An arginine sits at the heart of this binding site, on a helix between a patch of leucines and a short acidic loop. It belongs to an ANTAR domain-containing protein from Nocardioidaceae, of which the sequence here may be a single domain. All structures and binding effects below come from a prediction model, not from laboratory measurements.

The target: MERDEEQDEHRAQLDRLRFVQAVAEHATQVVALITRARSVDEAVVTVARLLDVDEVTVMSGLAQFNLLALTRPATERRAALLAEPS

The starting antibody Fv, numbered sequentially along each chain: VH: EVQLVESGGGLVQPGGSLRLSCAASGFTLGSYNMNWVRQAPGKGLEWVANILRSTGNTYYVDSVRGRFTISRDNAKNSLYLQMNSLRAEDTAVYYCARDRHYDFSGSSPAAAYWGQGTLVTVSS VL: DIQMTQSPSTLSASVGDRVTITCRASQSVYDVLAWYQQKPRKAPKLLIYKASSLQSGVPSRFSGSGSGTEFTLTISSLQPDDFATYYCQQLIYGPLTFGGGTKVEIK

In silico complex, binder last:
């Protein structure tokens, strides 16, 4: 019980970092898809297809996305964290 | 092993209805984006519809919107295509197809597993 | 809708030839493109996903390249098993359109 919850929380934290990193690595394409979209649904679906991320994750991740996370130092810090052995 | 088996095809008159089924085995159908793709005799492939695993949202090619309904029954591990108001141009082999595994590790949308298809003939 | 134009529509080749098939999109599909092989009366088989990634179990003589609007599928040394029809599919914007196909025939 306790161990399963810790592993789930750690995986969820890694998935959040992976989502932000995926956006950072495709930032101009993500913005292009969003600004061209005729609806929120179209933006979510096309970004999900670009990033290969499920649509619920895209909706929640983009709705409160901190654009300052796209700076070079933040991007480099996330890359280092994601490269660490678990 | 992953298998998809379509059924329910046959001969039907214009304006008629058919319900196609796709029985899945070797995986949980509700965990993947699922597609219907058709191929008219002697012609190329045409994407028809899909249903998204996470939202259950459905999308269609314009020529079938309002006439066809994609659905799934997770308890029966099956995908369906209800086809109403059939037209001659709907004559095709209909394939059920599953996308690649969905994760962050470089997977992308693309139909990795296909059934062998079921023939629908719409003729007077 | 995005139009996907394949060329050539038919190609004659001999075993051992290098074969190149082209797919052009009417607008950018980024790298969200797949290639399929289909033999007569058989279901399509996925070869390449994300423009250049080789699907598991597909021989290494198949490769894909391109991004944006121009994509190629290359067979480095054509084998007897490779005589088939090939389709590209864009997977970014619905409807998820296929190209018209390229039939590779024995010369």
């Amino acid at each position: 019980m306790e161990r399963d919850e810790e592993q789930d929380e750690h995986r969820a934290q890694l998935d959040r970092l992976r989502f932000v990193q995926a956006v950072a690595e495709h930032a101009t394409q993500v913005v292009a898809l969003i600004t061209r979209a005729r609806s929120v649904d179209e933006a979510v679906v096309t970004v999900a297809r670009l990033l290969d991320v499920d649509e619920v994750t895209v909706m929640s991740g983009l709705a409160q996305f901190n654009l300052l996370a796209l700076t070079r130092p933040a991007t480099e810090r996330r890359a280092a964290l994601l490269a660490e052995p678990s | 092993e992953v298998q998809l088996v379509e059924s329910g095809g046959g001969l039907v008159q214009p304006g008629g209805s058919l319900r196609l089924s796709c029985a899945a085995s070797g995986f949980t159908l509700g965990s993947y984006n699922m597609n219907w793709v058709r191929q008219a005799p002697g012609k190329g492939l045409e994407w028809v519809a899909n249903i998204l695993r996470s939202t259950g949202n459905t999308y269609y090619v314009d020529s079938v919107r309002g006439r066809f309904t994609i659905s799934r029954d997770n308890a029966k591990n099956s995908l369906y295509l209800q086809m109403n108001s059939l037209r001659a141009e709907d004559t095709a082999v209909y394939y059920c197809a599953r996308d690649r595994h969905y994760d962050f590790s470089g997977s992308s949308p693309a139909a990795a597993y296909w059934g062998q298809g079921t023939l629908v003939t719409v003729s007077s | 809708d995005i139009q996907m134009t394949q060329s050539p529509s038919t190609l004659s080749a001999s075993v051992g030839d290098r074969v190149t098939i082209t797919c052009r999109a009417s607008q950018s599909v980024y790298d969200v493109l797949a290639w399929y092989q289909q033999k007569p009366r058989k279901a399509p088989k996925l070869l390449i996903y994300k423009a250049s990634s080789l699907q598991s179990g597909v021989p290494s003589r198949f490769s894909g390249s391109g991004s944006g609007t121009e994509f190629t599928l290359t067979i480095s040394s054509l084998q007897p098993d490779d005589f088939a029809t090939y389709y590209c599919q864009q997977l970014i914007y619905g409807p998820l359109t296929f190209g018209g196909g390229t039939k590779v025939e024995i010369k």

That arginine is the target's R49. The starting light chain covers it and nearby L33, T46 and L50, while the heavy chain reaches the target's D52, V53, E55 and F19. Each design is made from the baseline, the best so far, and compared with it.

We begin with heavy-chain N57L + light-chain I92V. N57 only grazes the target's D41, whereas I92, in CDR-L3, rests against the target's L33, T46, R49 and L50 and hydrogen-bonds to R49 through its backbone. Predicted affinity is lower, and no reliable pose emerges. The shorter valine may underfill that patch, though N57L could also be responsible.

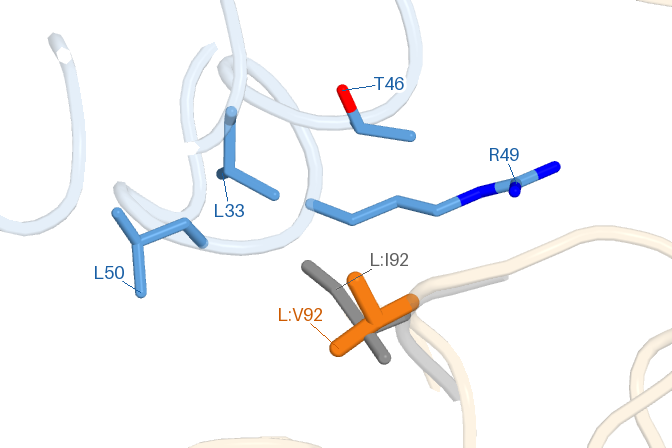
Light-chain I92V beside the target's L33, T46, R49 and L50, with the old side chain gray, the new one orange and target residues blue. These views use one predicted model apiece and draw its polar contacts as dashes; the discussion ignores those that don't recur across predictions.

Heavy-chain Y59R replaces a CDR-H2 tyrosine that hydrogen-bonds to the target's D41. It is predicted to diminish binding sharply, leaving the complex unresolved. Arginine might seem a natural partner for aspartate, but this position probably suits an aromatic ring better than a flexible, charged chain.

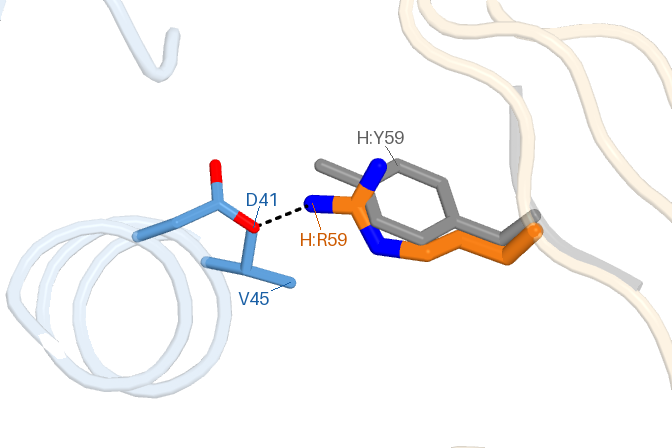
Heavy-chain Y59R with the target's D41 and V45.

Next comes S54N + F104H + P109N, all heavy-chain. S54 hydrogen-bonds to the target's E55, F104 nestles among its D15, R18, F19 and V53, and P109 leans on its R49. The set is predicted to be tolerated, with no clear gain. N54 meets the target's V56 and N109 still touches R49, but H104 finds no lasting partner. The contacts do not explain why that loss costs so little.

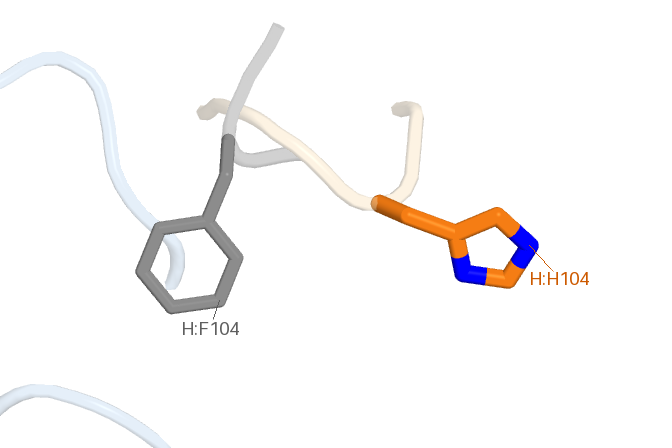
Heavy-chain F104H, with the old binder overlaid on the new pose and no target residue near enough to draw.

Heavy-chain S107Y + light-chain I92Q + L96Y alters the well-packed I92 and two marginal residues: S107 brushes the target's D52, and L96 its R49. This is expected to hurt badly, and the model cannot place the antibody with confidence. Polar glutamine may suit the leucine patch poorly, or the tyrosines may crowd the interface.

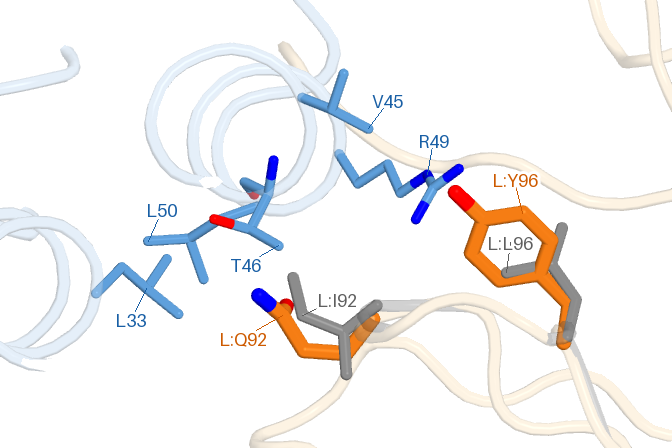
Light-chain I92Q + L96Y overlaid on the earlier pose, near the target's L33, V45, T46, R49 and L50.

In heavy-chain S54N + light-chain Y93L, the outgoing serine bonds to the target's E55 and the tyrosine lies against its L33 and T46. Predicted affinity is much lower, with no dependable pose. Since S54N was tolerated in other company, suspicion falls on losing the broad ring of Y93, though that change is not isolated.

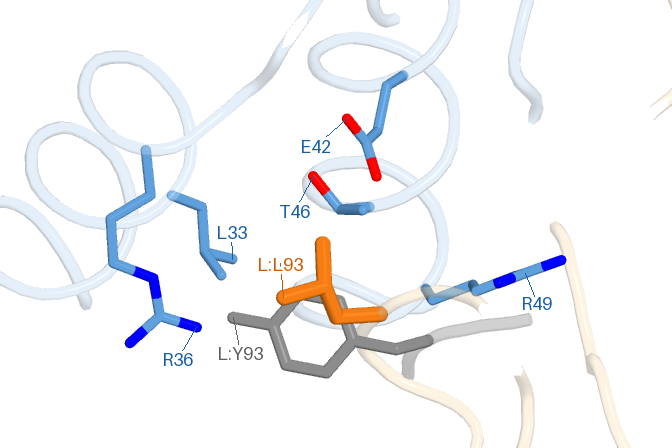
Light-chain Y93L with the target's L33, R36, E42, T46 and R49.

Light-chain Y30G removes a CDR-L1 side chain that covers the target's Q29, L33 and L50. The change is predicted to be severely damaging, and the binding pose becomes uncertain. Glycine probably leaves the leucines exposed and may loosen the loop too.

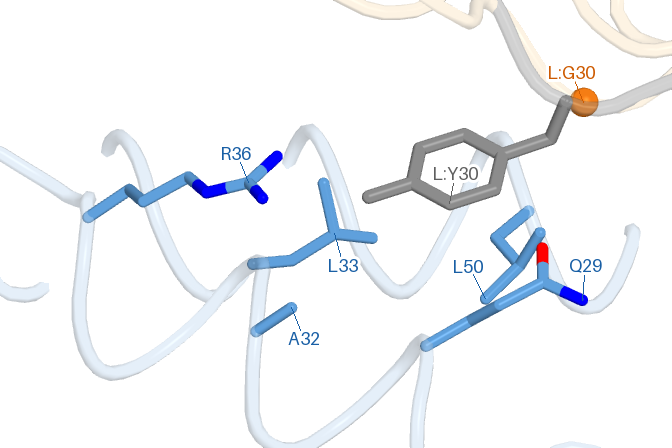
Light-chain Y30G with the target's Q29, A32, L33, R36 and L50.

Heavy-chain N33H + Y59W + light-chain L91R changes the tyrosine bonded to the target's D41, plus two residues that just skim its E55 and R49, respectively. Predicted affinity holds about level. The pose shifts: H33 hydrogen-bonds to the target's E55, W59 settles against its R38 and E42, and R91 makes a backbone hydrogen bond to R49 while bringing two positive charges together. Gains and losses may cancel, and the starting antibody remains the baseline.

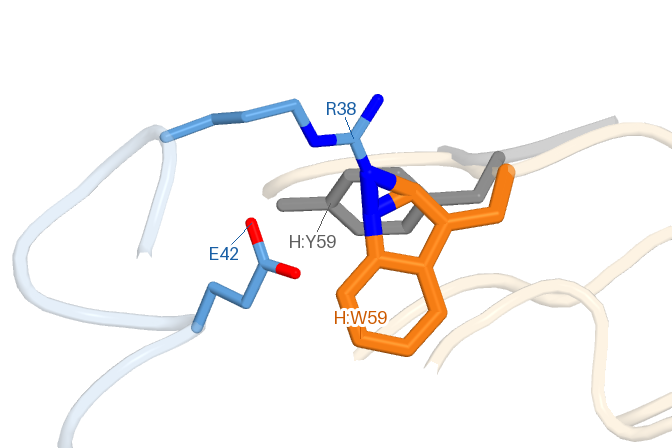
Heavy-chain Y59W near the target's R38 and E42, with the old binder overlaid on the new pose.

Light-chain I92Y puts an aromatic ring where isoleucine meets the target's L33, T46, R49 and L50. It is predicted to diminish binding greatly, and no trustworthy pose results. Tyrosine is probably too bulky for this spot.

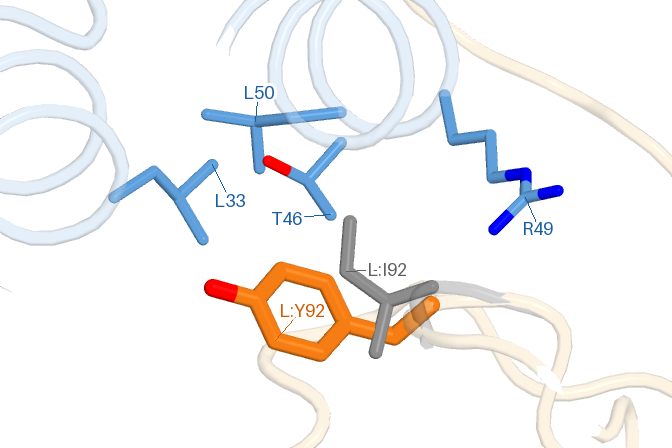
Light-chain I92Y overlaid on the earlier pose, beside the target's L33, T46, R49 and L50.

Light-chain L91K swaps a CDR-L3 leucine that hardly reaches the target's R49. This is predicted to boost binding, and it becomes the baseline. The lysine is just as remote. Elsewhere, heavy-chain F104 gains a backbone hydrogen bond to the target's R18, while heavy-chain Y59 and P109 let go of the target's D41 and R49. The benefit may be indirect, as the contacts offer no clear explanation.

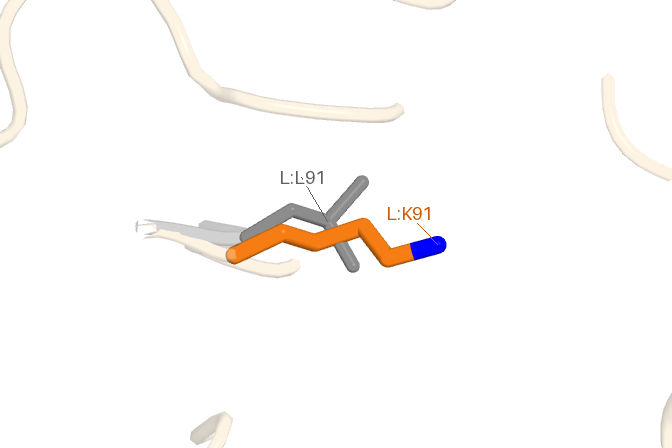
Light-chain L91K, with no target residue near enough to draw.

Heavy-chain N50Q + light-chain Y30F lengthens an asparagine at the fringe of the target's R49 and removes the hydroxyl from the ring covering its Q29, L33 and L50. The pair is predicted to be tolerated but no better, so it is set aside. Q50 hydrogen-bonds to the target's R49, although heavy-chain R53 loses a salt bridge to the target's D54. F30 keeps the tyrosine's packing and adds the target's A32, suggesting that the ring is what matters.

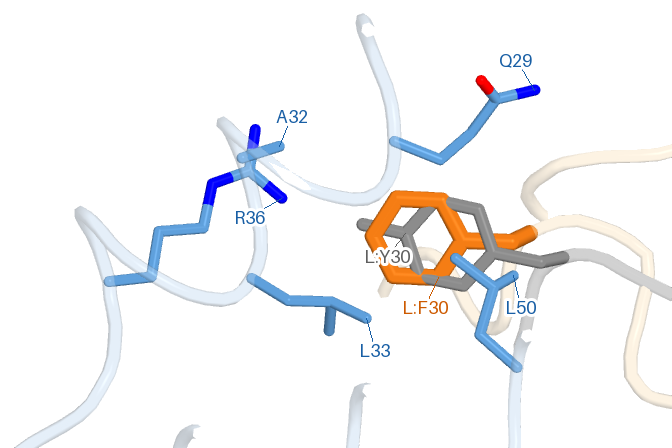
Light-chain Y30F with the target's Q29, A32, L33, R36 and L50.

Heavy-chain F104W + light-chain V32P enlarges the CDR-H3 ring that sits among the target's D15, R18, F19 and V53, and replaces a valine touching its R49 and L50. Predicted affinity is essentially unchanged, and the baseline stays. W104 also reaches the target's A22 but lacks the backbone bond to R18, while P32 retains only the L50 contact. With histidine also tolerated at heavy-chain 104, that position seems permissive.

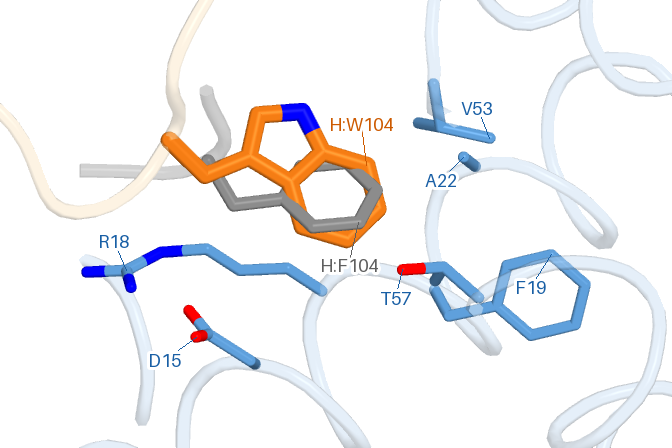
Heavy-chain F104W with the target's D15, R18, F19, A22, V53 and T57.

Heavy-chain T55S + light-chain D31Y changes two peripheral residues, T55 near the target's E55 and V56, and D31 near its L50. The combination is predicted to be advantageous, and both changes join the baseline. S55 hydrogen-bonds to the target's E55. Y31 presses against the target's H26 and L50, hydrogen-bonding to H26 and the L50 backbone, and light-chain K50 gains a salt bridge to the target's D52. A ring plausibly suits this leucine edge better than a carboxylate, though neither change is tested alone.

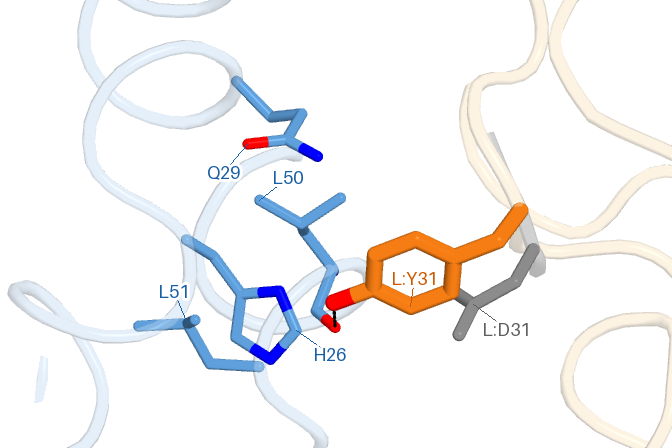
Light-chain D31Y with the target's H26, Q29, L50 and L51.

Light-chain L96I moves the branch point of a side chain that scarcely meets the target's R49. It is expected to hurt considerably. Isoleucine is equally distant, and heavy-chain S54 stops packing against the target's D54, which hardly accounts for so large a drop. Leucine's shape may help support the loops where the two chains meet.

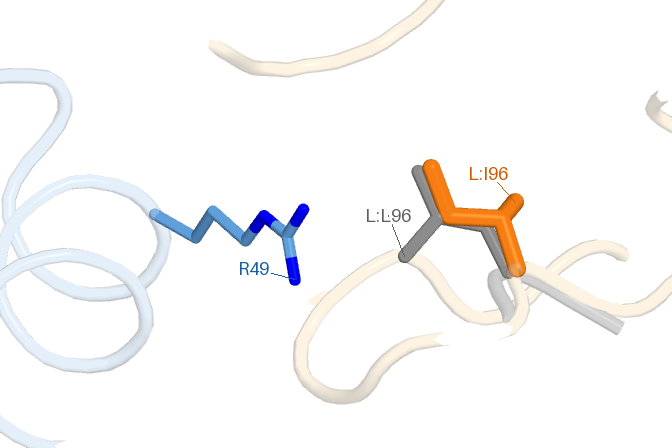
Light-chain L96I with the target's R49.

Heavy-chain S54T + light-chain G94R alters a serine that now hydrogen-bonds to the target's D54 and touches its V56, along with a glycine just within reach of its R49. Predicted affinity is far lower, and the model settles on no convincing pose. The new arginine could repel R49 or strain CDR-L3, but the threonine cannot be ruled out.

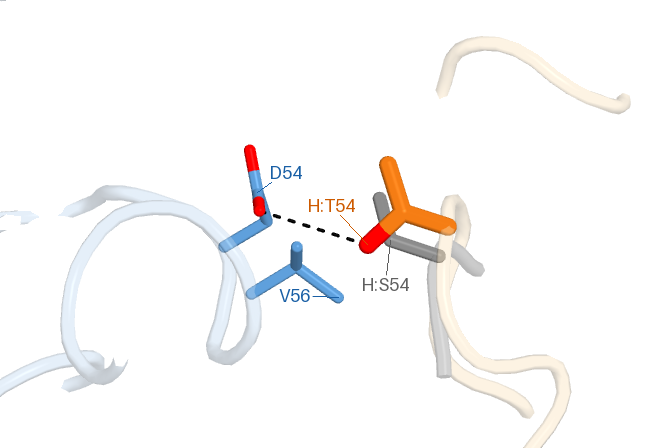
Heavy-chain S54T with the target's D54 and V56.

Heavy-chain L52R + light-chain Y30F + I92L changes three contact residues. L52 lies against the target's E55, Y30 covers its Q29, A32, L33 and L50 and now hydrogen-bonds to R36, and I92 occupies the patch beside R49. Together they are expected to help, and all are carried forward. R52 forms a salt bridge with the target's E55 and a hydrogen bond to its V53 backbone, plausibly outweighing the nearby positive charge of R49. F30 and L92 keep most of the hydrophobic packing, and L92 retains the backbone bond to R49. No one change can claim the gain.

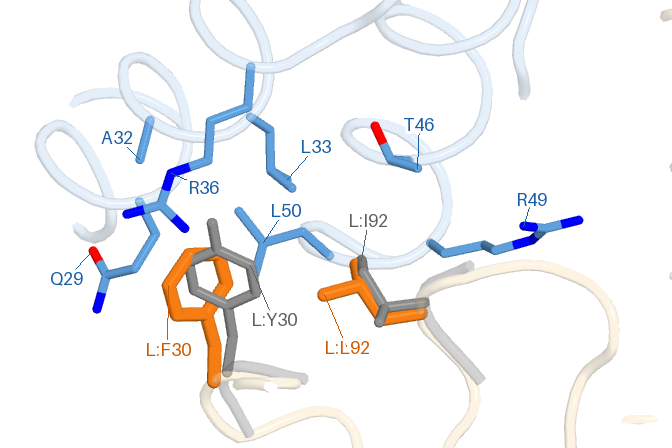
Light-chain Y30F + I92L with the target's Q29, A32, L33, R36, T46, R49 and L50.

That design is the best overall, with a confidently modelled interface and much higher predicted affinity than the start. It carries heavy-chain L52R + T55S and light-chain Y30F + D31Y + L91K + I92L.

Its sequence: VH: EVQLVESGGGLVQPGGSLRLSCAASGFTLGSYNMNWVRQAPGKGLEWVANIRRSSGNTYYVDSVRGRFTISRDNAKNSLYLQMNSLRAEDTAVYYCARDRHYDFSGSSPAAAYWGQGTLVTVSS VL: DIQMTQSPSTLSASVGDRVTITCRASQSVFYVLAWYQQKPRKAPKLLIYKASSLQSGVPSRFSGSGSGTEFTLTISSLQPDDFATYYCQQKLYGPLTFGGGTKVEIK

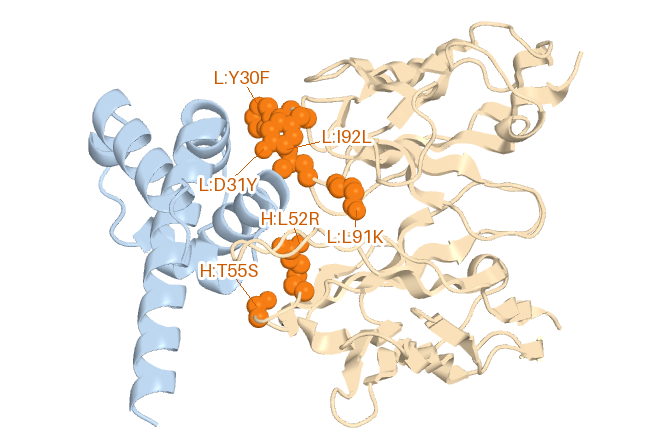
The whole final complex, with the target pale blue, the binder pale orange and side chains that differ from the start as orange spheres.

For this target, the predictions favor a close-fitting light-chain cover over its L33, T46 and L50. That means an aromatic ring at light-chain 30, leucine or isoleucine at 92 with its backbone bonded to the target's R49, and probably tyrosines at 31 and 93. Light-chain 91 does better as lysine than leucine, and 96 is best left as leucine.

On the heavy chain, they favor positive and hydrogen-bonding side chains facing the acidic stretch: R52, N57 and Y59 meet the target's E55, and R100 pairs with its D52. Heavy-chain 59 appears to want an aromatic ring, while 104, beside the target's F19, is more forgiving. They disfavor glycine at light-chain 30, tyrosine at light-chain 92, isoleucine at light-chain 96 and arginine at heavy-chain 59. Valine or glutamine at light-chain 92 and arginine at light-chain 94 are also suspect, though each appears only alongside other changes.